Designing a nanobody against a HicA family toxin

The target is a type II toxin-antitoxin system HicA family toxin from Betaproteobacteria: MSKKDKLLLRLIGPPAPKDFPWSDLLTVMGHCGFVHRCSGGSHFTFEHHSGFRFTVSRTHPGGILKAYQVRDVLEALTMVGALNGEERNG

The starting nanobody, numbered sequentially along its chain: QVQLQESGGGLVQAGGSLRLSCAASGIFSNSTPVAWYRQTPGKQRERIAIILRNGDKLYVDSVKGRFTISRDDAKNTMYLQMNSLIPEDTAVYYCNLIRIRPRDISYFWGRGTQVTVSS

This is the structural model for those sequences.
């Protein structure tokens, strides 16, 4: 299992991480097919090669993801998985 | 609410095989990550296998090549095929489902099934 795989699994949980560093997020998102742009030093736009896009703002103090950012990132990762195949409704 | 129920555990001789099943009563086909954990007394649960949303399967080194995780979306069931079992595989095995919805992440656990591998 690669370092990048271990970081992804730590992000996913359970439990949801409370101390996930921003730098590790950039590594995980690249691993999952996203490129990023930063404007204003803190506003990151992530774009998946499928065309899906979302934005996350880096908190300056500490550089740690807040709980709602973890949720937003996990939702984005879920969405791009749906673009690789047909979703089934349960 | 999603409810998970494991089955297929039991006593097996070293070198043997078991297939664990985890039946889900809720939304399984939302392409949520599904995983198997195990726990020995006095230790924390450890994730040993996971299917990610994109279908990728990841294993810890101690089970890689011996265990296979799979899912059958039509039956709302996930599986763990356990081959070449060794006494160190003795544990309670739990299935786990991570449901991701807008502004909501939920983790669901089964009740666990005992696997005992005798030498």
């Amino acid at each position: 299992m690669s370092k990048k795989d271990k970081l992804l699994l730590r992000l996913i949980g359970p439990p949801a991480p409370k101390d996930f560093p921003w730098s590790d997020l950039l590594t995980v998102m690249g691993h999952c097919g996203f490129v990023h742009r930063c404007s204003g030093g803190s506003h990151f736009t992530f774009e998946h090669h499928s065309g899906f896009r979302f934005t996350v703002s880096r908190t300056h103090p500490g550089g740690i993801l807040k709980a709602y950012q973890v949720r937003d990132v996990l939702e984005a990762l879920t969405m791009v998985g749906a673009l690789n195949g047909e979703e089934r409704n349960g | 609410q999603v409810q998970l129920q494991e089955s297929g555990g039991g006593l097996v001789q070293a070198g043997g095989s078991l297939r664990l099943s985890c039946a889900a009563s809720g939304i399984f086909s939302n392409s949520t990550p599904v995983a198997w954990y195990r726990q020995t007394p006095g230790k924390q649960r450890e994730r040993i296998a996971i299917i990610l949303r994109n279908g990728d399967k990841l294993y810890v080194d101690s089970v890689k090549g011996r265990f296979t995780i799979s899912r059958d979306d039509a039956k709302n069931t996930m599986y763990l095929q356990m081959n070449s079992l060794i006494p160190e595989d003795t544990a309670v095995y739990y299935c786990n489902l991570i449901r991701i919805r807008p502004r909501d992440i939920s983790y669901f656990w089964g009740r666990g099934t005992q696997v005992t591998v005798s030498s």

All structures and binding changes here are computed predictions, not laboratory measurements.

True or false: R53→I, I100→L and Y107→R together make the nanobody a weaker binder. True, predicted binding weakens, so the starting design remains the template. The replacements remove side chains that hydrogen-bond to the target backbone, R53 at target T78 and Y107 at target I12 and A16. The variant cannot be placed reliably, leaving its new contacts unknown.

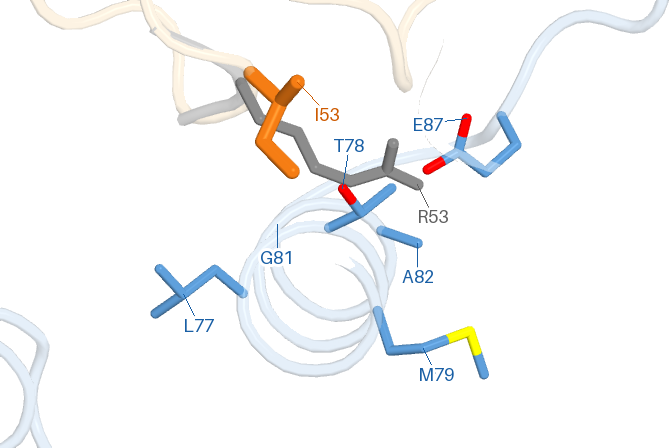
R53→I overlaid on the earlier pose near target T78 and A82, with the old side chain gray, the new orange and target residues blue. Throughout, dashed lines are the polar contacts of just the one model drawn; the text follows the consensus of the predictions, so the two can differ.

Does the P33→L variant show enhanced affinity over the template? Yes, predicted affinity is enhanced, and it becomes the template. This CDR1 proline has no stable partner, whereas leucine reaches target I12. The added hydrophobic contact apparently outweighs the loss of binder Y107's hydrogen bond to target A16 and binder I100's contact with target E75.

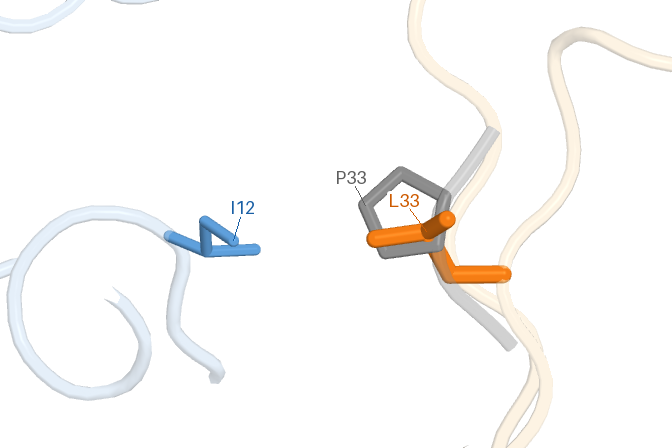
P33→L beside target I12.

What do S31→R, R53→N and R101→G do to binding? They enhance modelled binding and are carried forward. Unlike serine, R31 engages the target, forming a salt bridge with its E75 and resting against its T78. Binder N53 gives up arginine's contact with target L83, and G101 only grazes the surface, so the charge pair is a plausible, though unisolated, cause.

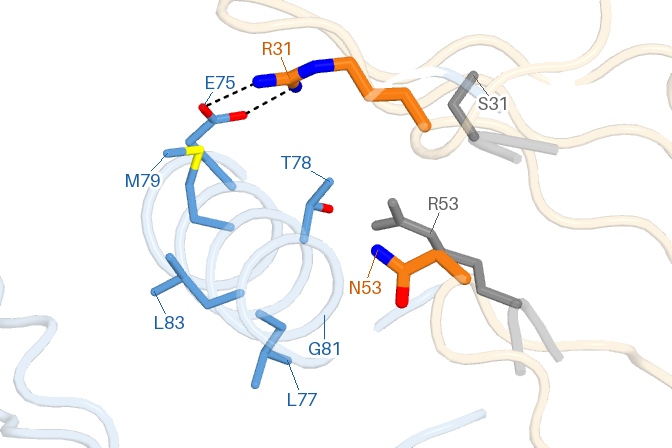
R53→N and S31→R near target E75, T78 and L83.

Is combining L33→I, N96→S and I100→Y deleterious to binding? Yes, severely so in the prediction, and the template stays. The original residues lie against target I12, P14 and L74, respectively. Tyrosine may be too bulky beside the target helix, but no dependable pose emerges to confirm this.

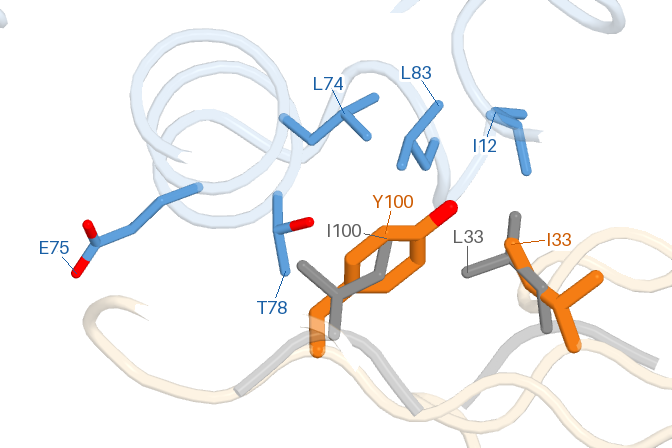
I100→Y and L33→I near target I12, L74 and T78.

True or false: S106→D weakens binding. False; predicted binding barely shifts, and the template keeps serine. Neither side chain makes a lasting target contact from this CDR3 position, which fits the neutral result.

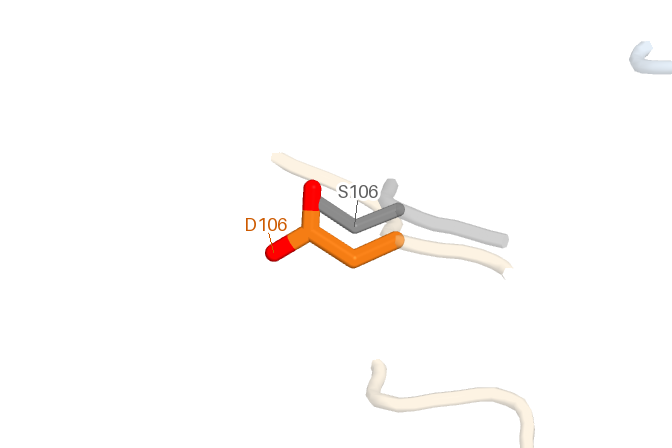
S106→D, with no target residue close enough to draw.

Does the variant with N54→P, I98→V and I105→V show enhanced affinity? Yes, computed affinity rises, making this the template. In CDR2, P54 settles against target N84 and R88, where asparagine only brushes N84. The smaller valines preserve contacts with target I12, R71 and L74, though V98 loses target P14. Binder N30 also gains a backbone hydrogen bond with target G85, so a closer fit along that loop may explain the gain.

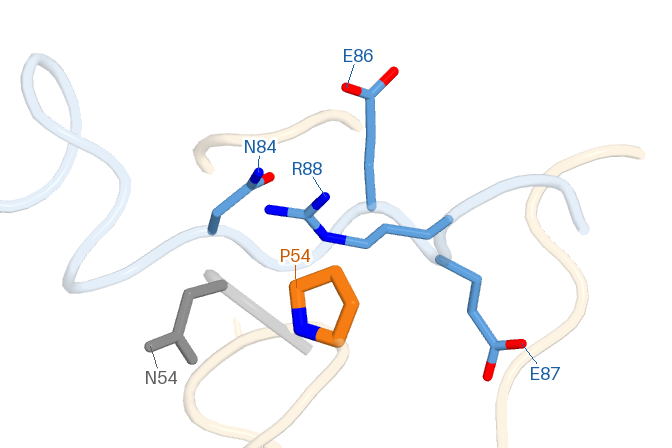
N54→P near target N84 and R88, with the old binder overlaid on the new pose.

How do R31→T, L58→E and Y107→Q affect binding? They greatly impair predicted binding and are dropped. The salt bridge to target E75 disappears, as does leucine's packing against target D5 and L9; glutamate plausibly suits neither an acidic nor a hydrophobic neighbour. The nanobody shifts, with Q107 pairing its backbone with target N84 and E86.

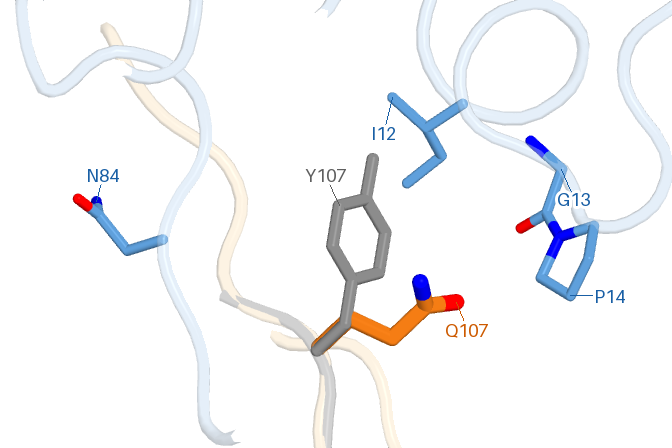
Y107→Q near target I12, P14 and N84, with the old binder overlaid on the new pose.

Are R31→N, L33→V and Y107→M deleterious together? Yes, expected binding falls steeply, and the template stands. In an altered pose, N31 loses the salt bridge and V33 leaves target I12 and L83. M107 still meets target P14, but lacks tyrosine's ring and its hydrogen bond to target I12.

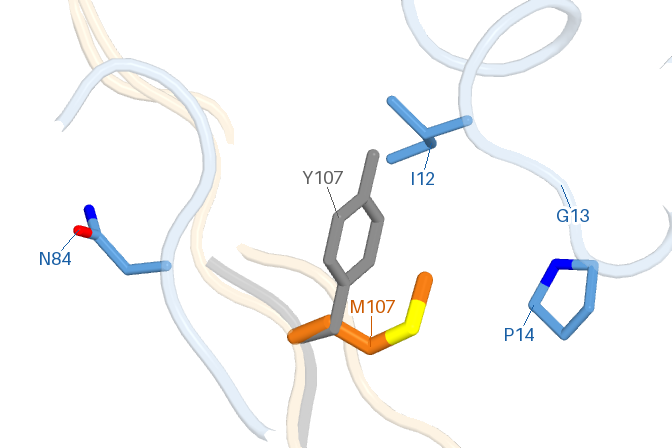
Y107→M near target I12, P14 and N84, with the old binder overlaid on the new pose.

True or false: S29→I, I100→P and Y107→H make a weaker binder. True, it is predicted to be far weaker and is discarded. No reliable pose results. Proline may distort CDR3 where I100 meets target L74 and T78, and histidine may be too short to reproduce tyrosine's hydrogen bond.

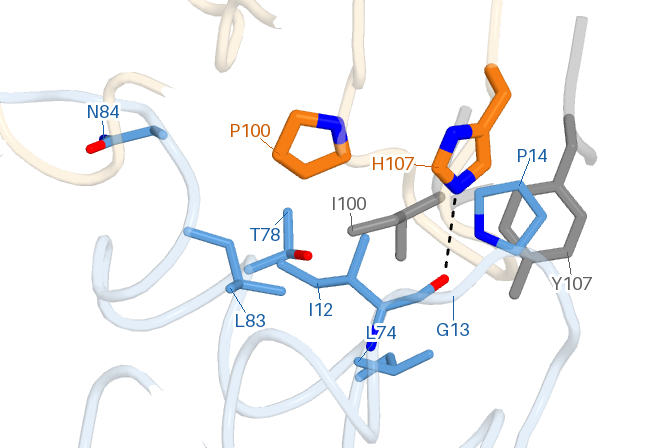
Y107→H and I100→P near target I12, P14, L74 and T78.

Does the variant with S29→F, L33→R and D104→I improve on the template's affinity? No, modelled affinity is diminished, and it is set aside. Binder positions 29 and 104 make little contact before or after. The likelier cause is R33, which trades leucine's hydrophobic fit against target I12 and L83 for a charged side chain that merely skims the surface.

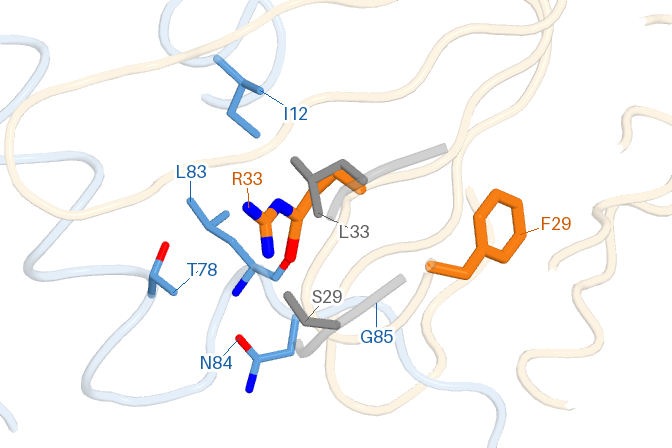
L33→R and S29→F near target I12, L83 and N84.

What happens to binding with L52→F, D56→E and Y107→L? It is predicted to suffer greatly, so none is kept. The pose changes: F52 lies against target M1 and K6 instead of L83, and E56 lacks aspartate's salt bridge to target K4. L107 touches target I12 but has no hydroxyl to offer its backbone.

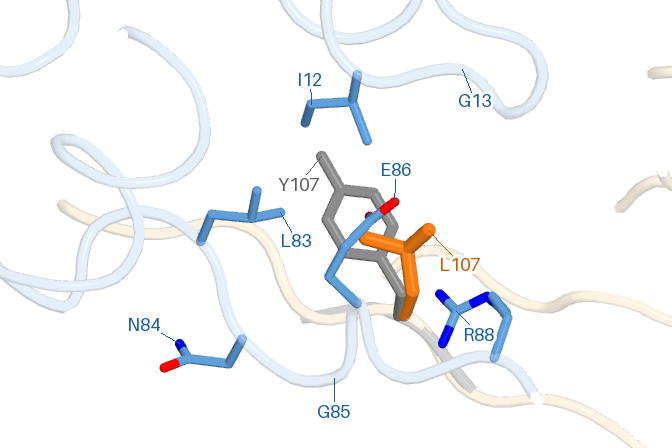
Y107→L near target I12 and N84, with the old binder overlaid on the new pose.

Is the combination of N30→D, R103→K and Y107→L deleterious? Yes, computed binding drops sharply, leaving the template unchanged. With no trustworthy pose, the reasons are tentative. Tyrosine's broad contact with target G13, P14 and A16 is again removed, and D30 may be repelled by target E86.

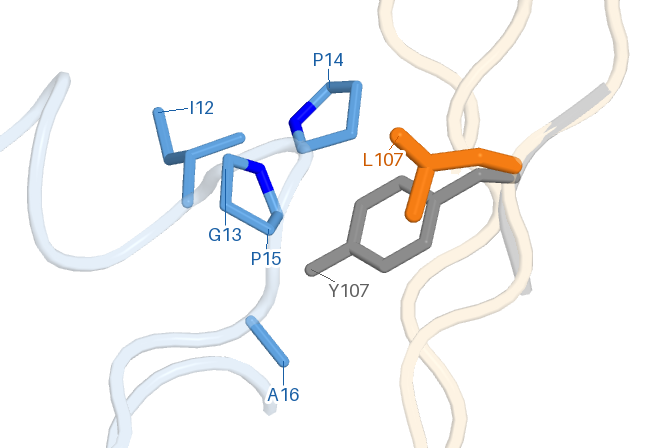
Y107→L overlaid on the earlier pose near target I12, P14 and A16.

True or false: L52→T, D56→S, N96→T and Y107→K weaken binding. True, by a wide predicted margin, and the variant is rejected. It has no well-defined placement, perhaps because it disturbs several supports at once: packing against target L83, the salt bridge to target K4 and the contacts around target P14.

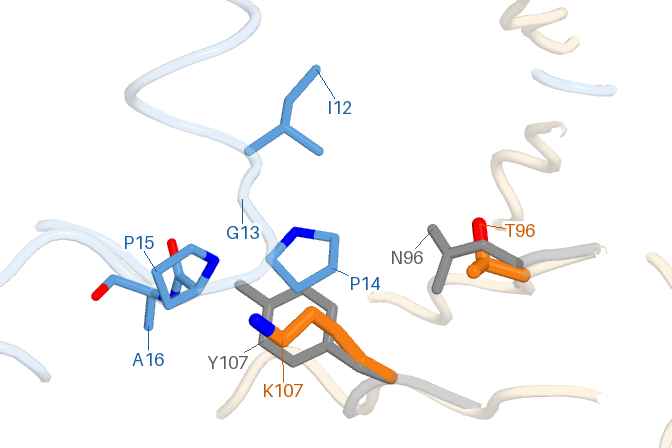
Y107→K and N96→T overlaid on the earlier pose near target G13 and P14.

Does the variant with L33→A, L52→P and D56→K have enhanced affinity? No, predicted affinity declines, and the template holds. K56 switches the salt bridge from target K4 to D5, relieving a like-charge pairing. That apparently cannot compensate for A33 losing target I12 and L83, and for P52, which has no amide hydrogen, losing the backbone bond with target N84.

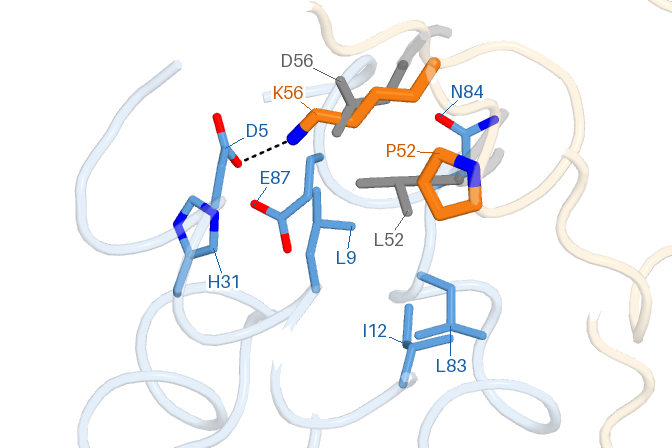
L52→P and D56→K near target D5, L83 and N84.

What do L52→Y, P54→E and I100→M do to binding? They severely impair it in the prediction and are not retained. The original residues fit against target L83, N84 and L74, among others. Larger side chains may crowd these sites, but the pose is too uncertain for contacts to explain the loss.

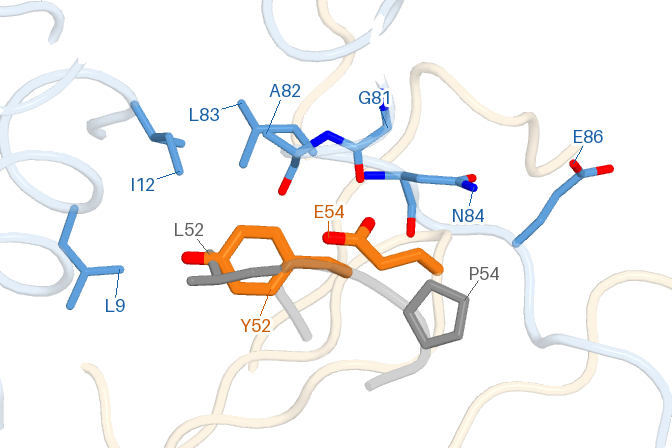
L52→Y and P54→E overlaid on the earlier pose near target L83, N84 and E86.

Are L52→F, L58→V and V98→G deleterious? Yes, modelled binding is much weaker, and the template remains. F52 spreads across target L8, L9, I12 and L83, yet binder L33 loses target L83, V58 leaves target D5 and L9, and G98 loses target I12. Broader contact at one position evidently need not improve the whole interface.

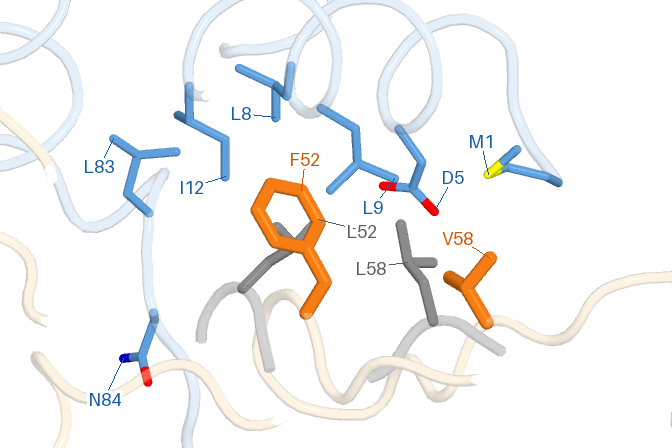
L52→F and L58→V near target D5, L9, I12 and L83.

True or false: N30→S, K57→I, P102→R and D104→E make a weaker binder. False, predicted binding strengthens, and all are kept. The backbones of binder G101 and R102 now hydrogen-bond to target R71, taking over from binder R103, so removing proline may let CDR3 settle more favorably. S30 still meets target E86 but loses the bond to target G85, while I57 makes no steady contact and E104 very little.

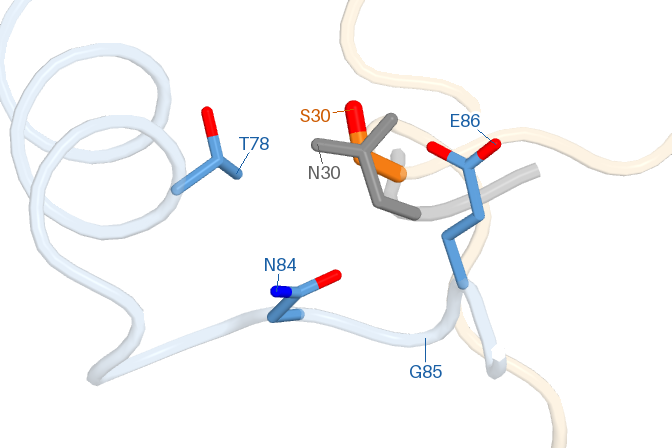
N30→S near target G85 and E86.

This variant is the best overall, with far better predicted binding than the start: QVQLQESGGGLVQAGGSLRLSCAASGIFSSRTLVAWYRQTPGKQRERIAIILNPGDILYVDSVKGRFTISRDDAKNTMYLQMNSLIPEDTAVYYCNLVRIGRREVSYFWGRGTQVTVSS

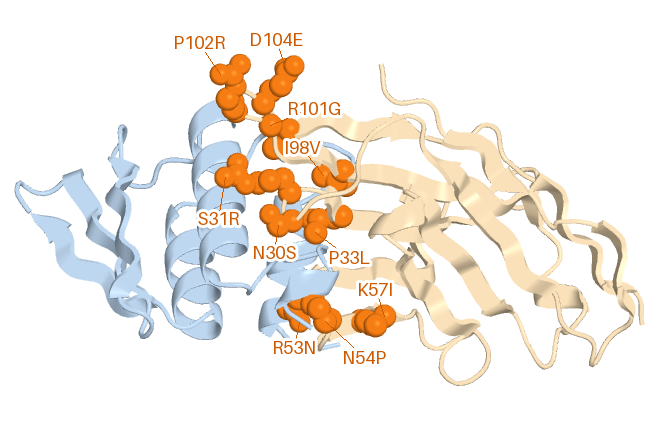
The final complex, with the target pale blue, the binder pale orange and side chains that differ from the start as orange spheres.

The predictions favor a binder that covers the target's hydrophobic residues with moderately sized aliphatic side chains: L33, L52 and V98 around target I12 and L83, I50 and L58 on target L9, and I100 and V105 on target L74. Only leucine at 33 has its benefit shown in isolation. Target P14 is surrounded by binder Y37, N96, W109 and Y107, the last also hydrogen-bonding to the target backbone.

Around this core, the favored design pairs binder R31 with target E75 and binder D56 with target K4. It also uses backbone hydrogen bonds from CDR2 to target N84 and from CDR3 to target R71.

The predictions argue against replacing binder Y107, L52 or I100, shrinking or charging L33, and reducing V98 to glycine. Every variant doing so fares worse, although each carries other replacements too, so the individual costs remain inferred.